# Two Helices on a PAS-Domain Sheet: A Residue-by-Residue Study

## The surface the binder covers

The binder lay across one face of a β-sheet: a greasy central patch bordered by charged and polar side chains. The target was a PAS domain S-box protein from Bacteria, and the binder was a minibinder of 74 residues. Structures and outcomes alike were computed, not measured: the effects described here are probable but untested predictions from a structural model.

Target sequence: MAEPALVFAEPSGVVRIWNSGAESLFGHPAAEAIGQTLDLIVPPDYRERHWAGYRAAMAASDGNIDHASFNIPALHRDGTVMRVEVRLLVLHDSRNRVAGAMAVFSADEETAPSLPRL

Starting design: DDSRSIARVALLALEYLEEAGLLDDDDFETIFKQFAKFLEKDKVSKSVIIRVIRADDFSESVRRQVDEFLEKFQ

A model of the two together, with the target as the first chain:
């Protein structure tokens, strides 16, 4: 599709930037997403794991973090769960305090089977 | 185009942080360097950043600081 899904969030996980790619991928208009936490795209049974990982990422002091891609479940506005690839950048200020995080999302293909139900 | 979209969101994030009063003295450059490293992996060039800054309505402060940074790091 034309534009990648891009999200910027505060250290707390409150969404502040939500581009048109994110609107297309997750189904939420920016006006609904901005000001919400990332819970809006995290399936309920994954939320504990998500926030543990997010807080750990925000607490990391390693300025050399190469931003690995992760494959995670994500919740669409219509209630369906999909798999997404995410590449995360955690931003630190000049005093090494976390300023926020930017994520690049791509669909793991809605029709691509990660696995059939085996 | 992925390049423009990624550069645009990075610059919007810097603008948000500055307007929210969350950036002190050298914070803009420090955070911009982190974005620049991240953008390099997606092959976002200096010229793409310049085109985005020019095409969109970023604040004068953001435009000035980006221009100053890019002049230092040819």
């Amino acid at each position: 599709m034309a534009e990648p899904a891009l999200v910027f969030a505060e250290p707390s996980g409150v969404v502040r930037i939500w581009n048109s790619g994110a609107e297309s991928l997750f189904g939420h208009p920016a006006a609904e997403a901005i000001g919400q936490t990332l819970d809006l795209i995290v399936p309920p049974d994954y939320r504990e794991r998500h926030w543990a990982g997010y807080r750990a990422a925000m607490a990391a002091s390693d300025g050399n973090i190469d931003h690995a891609s992760f494959n995670i479940p994500a919740l669409h506005r219509d209630g369906t769960v999909m798999r997404v690839e995410v590449r995360l950048l955690v931003l630190h200020d000049s005093r090494n305090r976390v300023a926020g995080a930017m994520a690049v999302f791509s669909a793991d293909e809605e029709t691509a089977p990660s696995l059939p139900r085996l | 185009d992925d390049s423009r979209s990624i550069a645009r969101v990075a610059l919007l994030a810097l603008e948000y942080l500055e307007e929210a009063g969350l950036l002190d003295d050298d914070d803009f450059e420090t955070i911009f360097k982190q974005f620049a490293k991240f953008l390099e992996k997606d092959k976002v060039s200096k010229s793409v950043i310049i085109r985005v800054i020019r095409a969109d309505d970023f604040s004068e402060s953001v435009r000035r600081q980006v221009d100053e940074f890019l002049e230092k790091f040819q």

Two binder helices made nearly all the contacts. Helix 1 ran over target residues L6, F8, I17 and M102, with E3, P4, E10 and R16 at its margins. Helix 2 covered L89, L91, M102 and V104, bordered by R87, H92, D93 and S94. Each design below is compared with the incumbent, the best design up to that point.

## Helix 1 at L6 and F8, helix 2 at D93

The first design carried the substitutions I6D and Y16Q in helix 1 and D27L at the start of helix 2. Together they were predicted to be severely harmful, so the starting design remained the incumbent. There, I6 had packed against target L6, Y16 had lain on F8 and R16 while hydrogen-bonding to E10 and R16, and D27 had hydrogen-bonded to S94, side chain and backbone, despite the like charge of D93. The variant could not be placed on the target with confidence, so it offered no new contacts to compare. A charge set against a leucine was probably one burden, but the three effects cannot be separated.

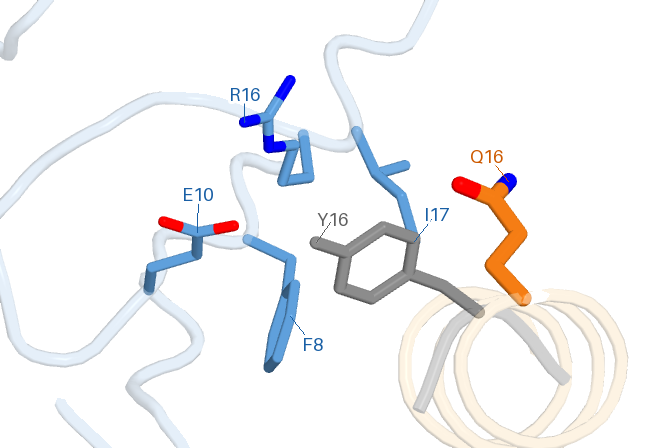
Binder substitution Y16Q near target F8, E10, R16 and I17, with the old side chain in gray, the new one in orange, target residues in blue, and the variant laid onto the earlier pose. Throughout, dashed lines are the polar contacts of just the one model drawn; a bond that most other predictions lack is treated as absent in the text.

The next design combined D24E, in the loop between the helices, with T30Y, F35L and F38I in helix 2. It was predicted to be harmless, about level with the incumbent, which stayed. E24 kept the salt bridge to R95, and Y30 added H92 to the D93 and S94 contacts of T30. L35 kept only L91, where F35 had also touched L89 and M102. I38 touched I65 and L89 in place of R87, L89, M102 and V104. Elsewhere, V9 gained N19 and L17 gained A99, while Q34 lost L91 and K41 lost R87. The gains and losses may simply have offset each other.

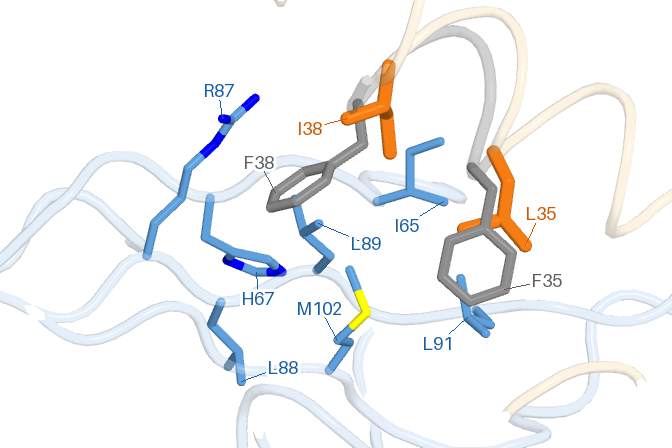
F35L and F38I beside target L89, L91, M102 and I65.

I6L, D26K and T30A came next, and this set too was predicted to be harmless; the incumbent was unchanged. L6 of the binder still packed on L6 of the target, K26 grazed S94 just as D26 had, and A30 kept S94 but let go of D93. K41 moved away from R87, giving up both its packing and a like-charge clash. Exchanging isoleucine for leucine probably mattered little because both are greasy and similar in size.

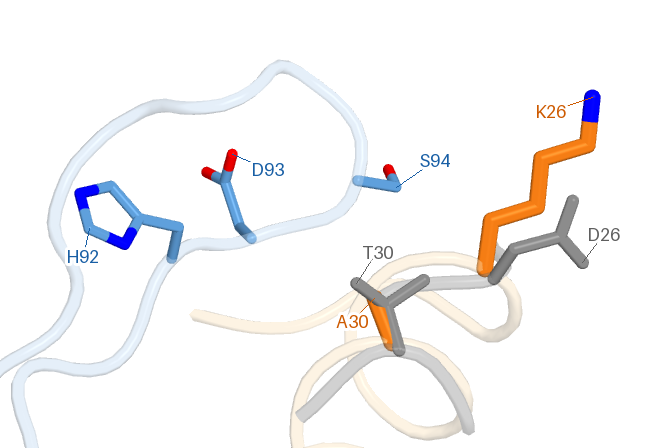
D26K and T30A near target H92, D93 and S94.

## The E3 margin and the greasy center

S5Q and A13M in helix 1 were joined by D24G in the loop. This design was predicted to impair binding greatly and was set aside. Q5 still packed on E3 and P4 but lost the hydrogen bond S5 had made to E3. M13 stayed on F8 and reached L91, while F35 lost its own contact with L91. G24 gave up the salt bridge to R95, as expected of a residue with no charged side chain. Which change cost most is unresolved.

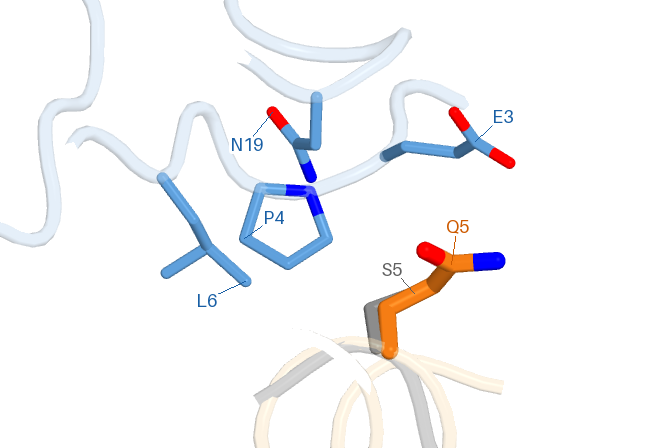
S5Q close to target E3, P4, L6 and N19.

Four helix 2 positions changed together in the following design: D27F, T30L, F35H and F38Y. The combination was predicted to be severely harmful, and the incumbent held. D27 and T30 had met D93 and S94, F35 had packed on L89, L91 and M102, and F38 had covered R87, L89, M102 and V104. No trustworthy arrangement emerged for the variant. Histidine and tyrosine probably brought unwelcome polarity to a greasy patch, though all four changes are confounded.

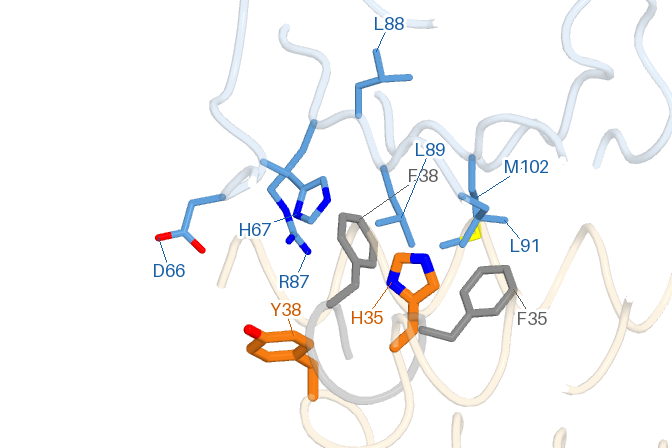
F35H and F38Y near target L89, L91 and M102, with the variant laid onto the earlier pose.

V9I, in helix 1, was then combined with D27Q, F35A and K41E in helix 2. Binding was predicted to be strongly impaired, leaving the starting design in place. V9 had packed on L6, I17 and M102, and K41 had lain along R87 despite their like charges. The model could not settle on a bound arrangement. Alanine was probably too small to fill the space of F35, but D27 had changed as well, losing its charge.

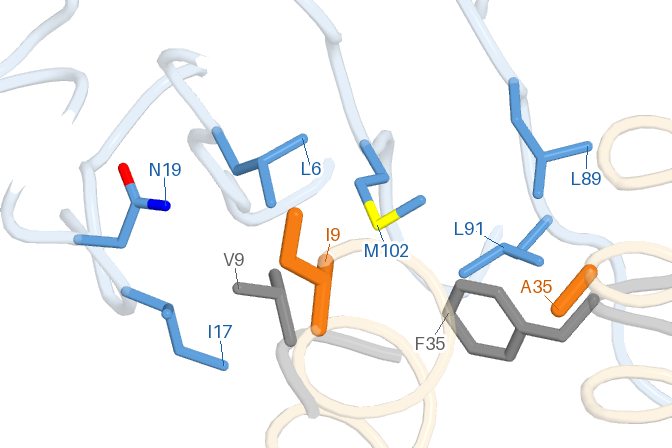
V9I and F35A beside target L6, I17, L89 and M102, with the variant laid onto the earlier pose.

## Helix 1 around F8 and R16

D2P, L12Q and Y16W all fell in helix 1. The trio was predicted to improve binding, and it became the new incumbent. P2 stayed on P4, as D2 had been. Q12 packed on I17, which L12 had only grazed. W16 rested on F8, E10 and R16, giving up tyrosine's hydrogen bonds to E10 and R16. V9 also gained N19 and L17 gained A99, while K41 lost R87. Tryptophan's larger aromatic surface may have repaid the lost hydrogen bonds, but the three substitutions were not tested apart.

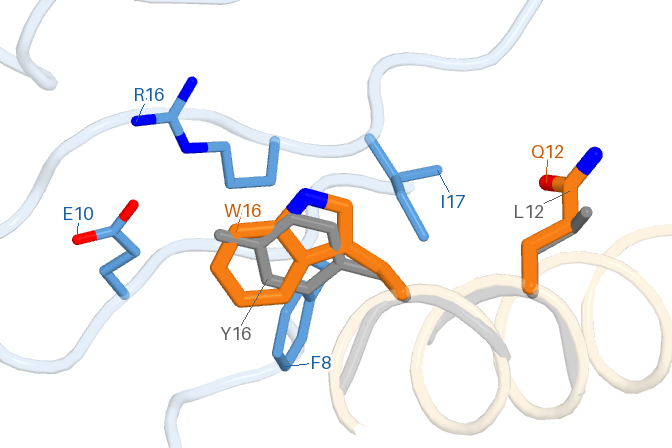
L12Q and Y16W near target F8, E10, R16 and I17.

Onto this incumbent went A13F, D24A and D42S, spanning helix 1, the loop and helix 2. A large loss of binding was predicted, and the design was not carried forward. F13 touched I17 and M102 as well as F8, yet L17 lost A99 and I31 lost L91. A24 gave up a marginal contact with R97, and S42 replaced the salt bridge to R87 with a hydrogen bond. The bulkier residue at 13 may have crowded its neighbors, and a charge pair was lost besides.

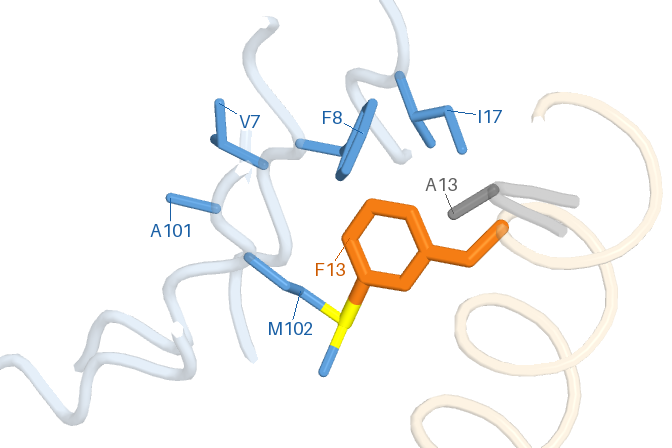
A13F near target F8, I17 and M102.

I6L, W16Y, T30A and K41E were then tried together. They were predicted to be harmless overall, without advantage over the incumbent, which stayed. Y16 recovered the hydrogen bonds to E10 and R16 but no longer packed on E10. L6 held target L6, A30 kept only S94, and V9 lost N19. E41 hydrogen-bonded to and packed on H67, whereas K41 had merely brushed R87. At position 16, aromatic surface and hydrogen bonding may be a nearly even trade, although the other changes could mask a difference.

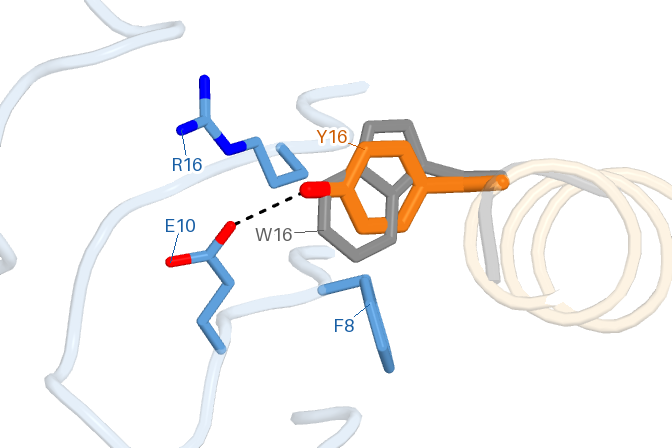
W16Y beside target F8, E10 and R16.

## Where the helices meet L91 and M102

A13R in helix 1 accompanied I31A, F35Y and K41I in helix 2. The set was predicted to be severely harmful, and the incumbent stood. A13 had packed on F8, I31 on L91 and D93, and F35 on L89, L91 and M102; K41 had hardly met R87. No reliable interface could be modelled. A long, charged arginine probably suited the surroundings of F8 poorly, but the smaller I31A and the more polar F35Y may have contributed.

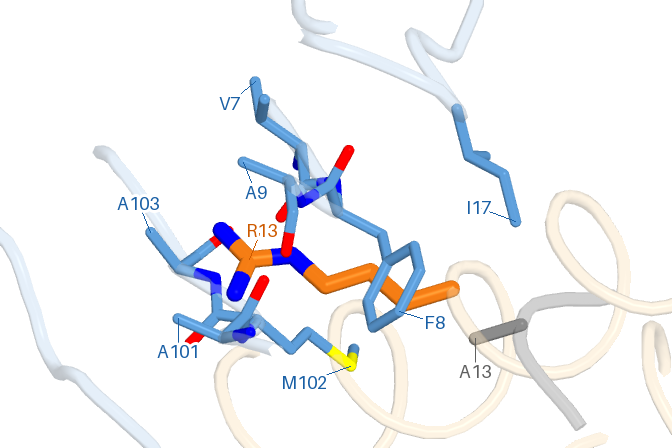
A13R near target F8, I17 and M102, with the variant laid onto the earlier pose.

W16Y and L17I in helix 1 were paired with I31V in helix 2. Binding was predicted to suffer badly, so nothing was carried forward. Y16 again hydrogen-bonded to E10 and R16, and binder I17 kept L17's contacts with F8 and A99. V31, however, only skimmed L91, H92 and D93. A10 gained M102 and the backbone of F38 hydrogen-bonded to R87, while Q12 lost target I17. Valine is smaller than isoleucine, which may explain the looser contact at 31; the retained contacts at 17 do not show whether L17I also hurt.

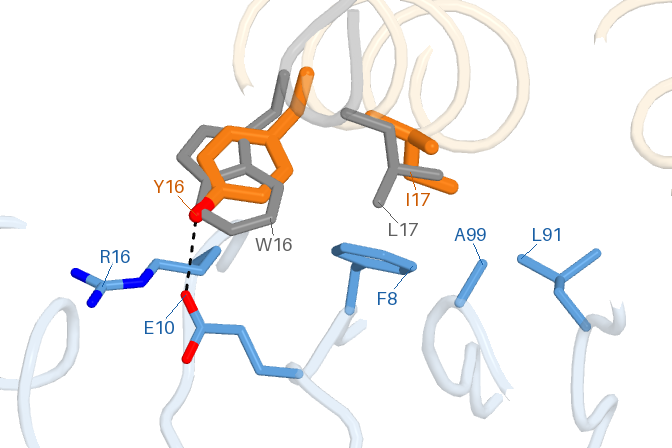
W16Y and L17I near target F8, E10, R16 and A99.

The next design held A20K and G21Y, near the end of helix 1, with F35L and K41E in helix 2. It was predicted to be helpful and replaced the incumbent. K20 and Y21 made no steady contact with the target, and neither had the residues they replaced. L35 kept L91 but not L89 or M102, while A10 gained M102. E41 hydrogen-bonded to H67. That polar pairing may have helped, but the contacts do not fully account for the gain.

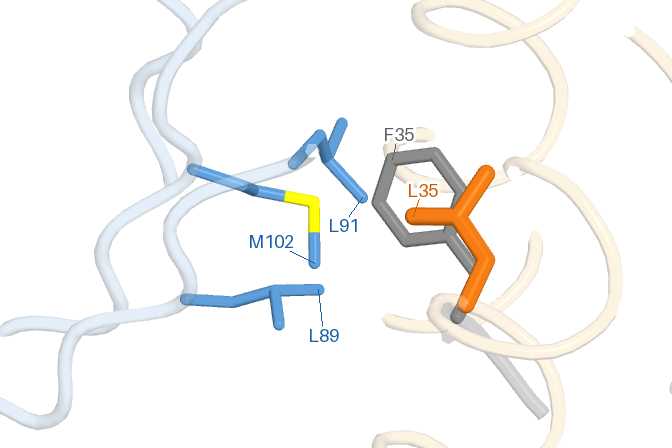
F35L beside target L89, L91 and M102.

## Core and margin together

A13G, L35A and E41L followed. The prediction was strongly harmful, and the incumbent was kept. G13 lost F8 and merely grazed L6 and I17, A35 exchanged L91 for M102, and L41 lost H67. V9 gained E3, W16 gained I17 and F38 gained L88, but P2 and S5 both came off P4 and S5 lost its hydrogen bond to E3. Smaller side chains at 13 and 35 probably left greasy surface poorly covered.

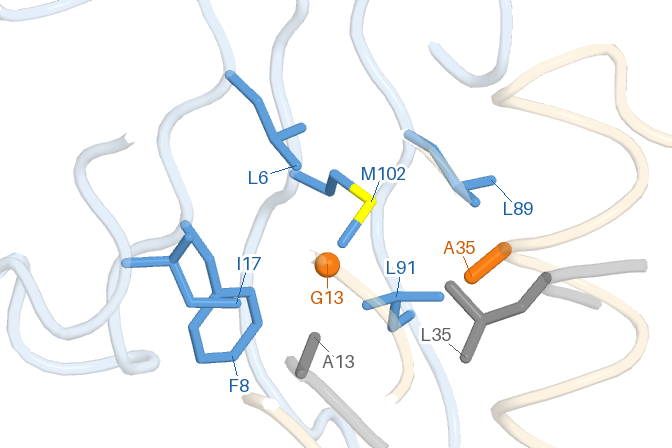
A13G and L35A near target L6, F8, L91 and M102.

S5A and I6L in helix 1 came with K43G in the loop after helix 2. Together they were predicted to be harmless, and the incumbent remained. A5 still packed on E3 and P4, without the hydrogen bond. L6 kept target L6 but lost P4, and position 43 made no steady contact before or after. R8 formed a new salt bridge with E3, which may have compensated for the missing hydrogen bond.

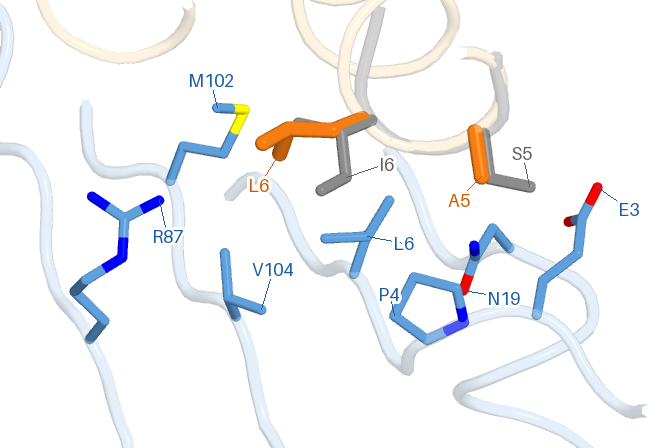
S5A and I6L near target E3, P4 and L6.

V9R, L35V and F38I were combined next. They were predicted to impair binding heavily, and the incumbent was retained. R9 kept I17 and N19 but lost L6 and M102. V35 held L91 and added M102, while I38 kept L89 and V104 but lost R87 and M102. At the margin, P2 lost P4, and S5 no longer packed on E3 or P4. Arginine's charge was probably a poor match for the greasy surface under V9, though the other two changes may share the blame.

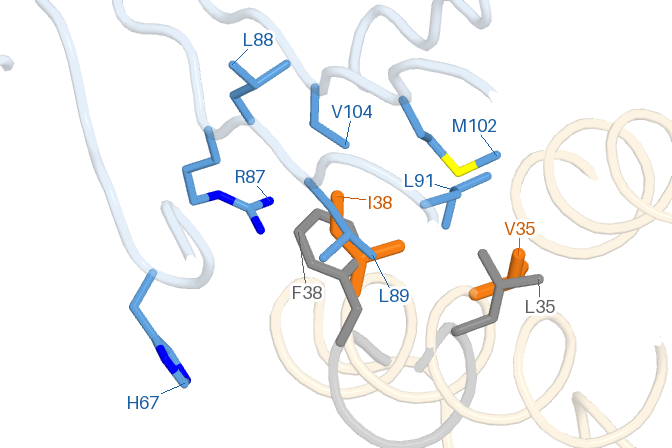
L35V and F38I near target R87, L89, L91, M102 and V104.

## A10, L17 and the D27 corner

A10E, L17V and Y21M all lay in helix 1. They were predicted to be severely harmful, leaving the incumbent untouched. A10 had packed on M102 and L17 on F8 and A99, while Y21 had no steady contact. The variant had no dependable bound structure. Glutamate's charge probably sat badly beside M102, but the shortened side chain at 17 cannot be excluded.

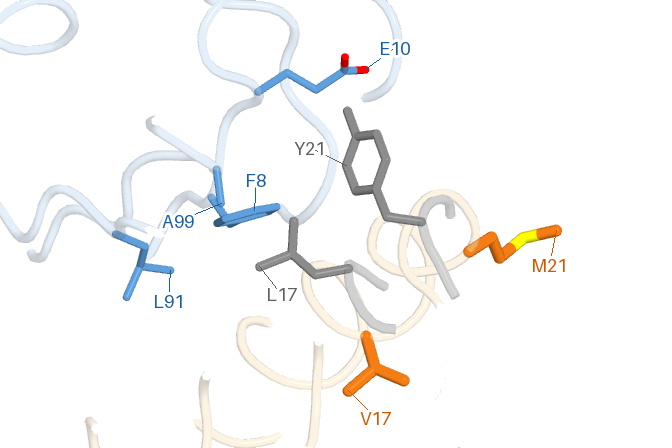
L17V and Y21M near target F8, E10, L91 and A99, with the variant laid onto the earlier pose.

Q12I in helix 1 was joined by D27N and F38D in helix 2. Binding was predicted to be greatly impaired, and the incumbent was not displaced. Q12 had only skimmed I17, D27 had hydrogen-bonded to S94 and its backbone, and F38 had packed on R87, L89, M102 and V104. The modelled complex was again too uncertain to read. Aspartate's charge was probably ill suited to F38's greasy surroundings; the part played by D27N remains open.

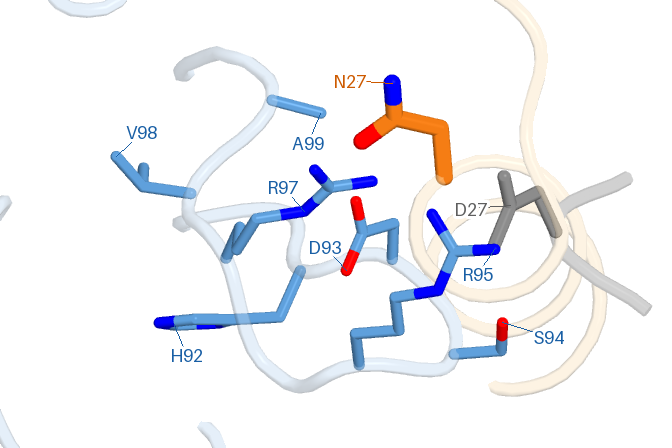
D27N near target D93, S94 and R95, with the variant laid onto the earlier pose.

## The finished interface

The best design was the incumbent that combined D2P, L12Q and Y16W with A20K, G21Y, F35L and K41E. It was predicted to bind far better than the starting design.

Final design: DPSRSIARVALQALEWLEEKYLLDDDDFETIFKQLAKFLEEDKVSKSVIIRVIRADDFSESVRRQVDEFLEKFQ

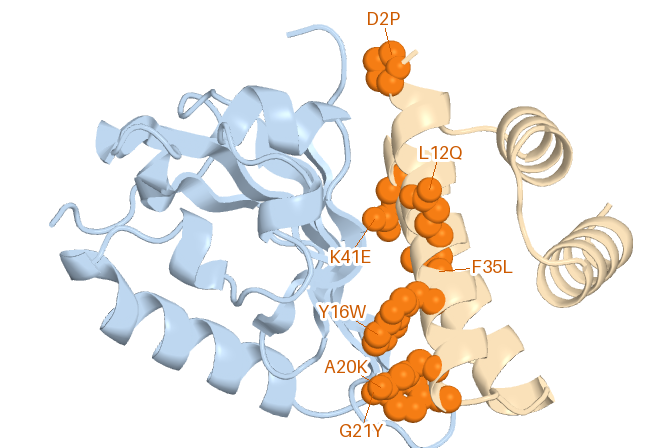
The whole final complex, with the target in pale blue, the binder in pale orange, and side chains that differ from the start as orange spheres.

## What this target wants from a binder

The predictions favored a greasy core with polar groups at its edges. In helix 1, V9, A13 and L17 faced L6, F8, I17, A99 and M102. Every design that altered one of them fared much worse, whether the new residue was larger, smaller or charged, though always alongside other changes. Small A10 beside M102 was also best left alone. Position 6 accepted leucine as readily as isoleucine, and position 16 favored an aromatic: tryptophan or tyrosine.

In helix 2, I31 and F38 were best kept greasy and full-sized. F38I was tolerated once and accompanied a large loss once, so phenylalanine was the safer choice. Position 35 favored leucine or phenylalanine; designs with alanine, valine, histidine or tyrosine there all did badly.

At the edges, the predictions favored keeping D27 by S94: leucine, phenylalanine, glutamine and asparagine all appeared in failing combinations. Keeping D42 paired with R87 also looked prudent, on the evidence of a single mixed design. Glutamate at 41 could meet H67, although it did not rescue every combination, and greasy replacements there coincided with losses. Positions 5 and 30 tolerated alanine, so their contacts with E3 and D93 seemed less critical. Above all, the predictions advised against placing charge in the greasy core or trimming its side chains.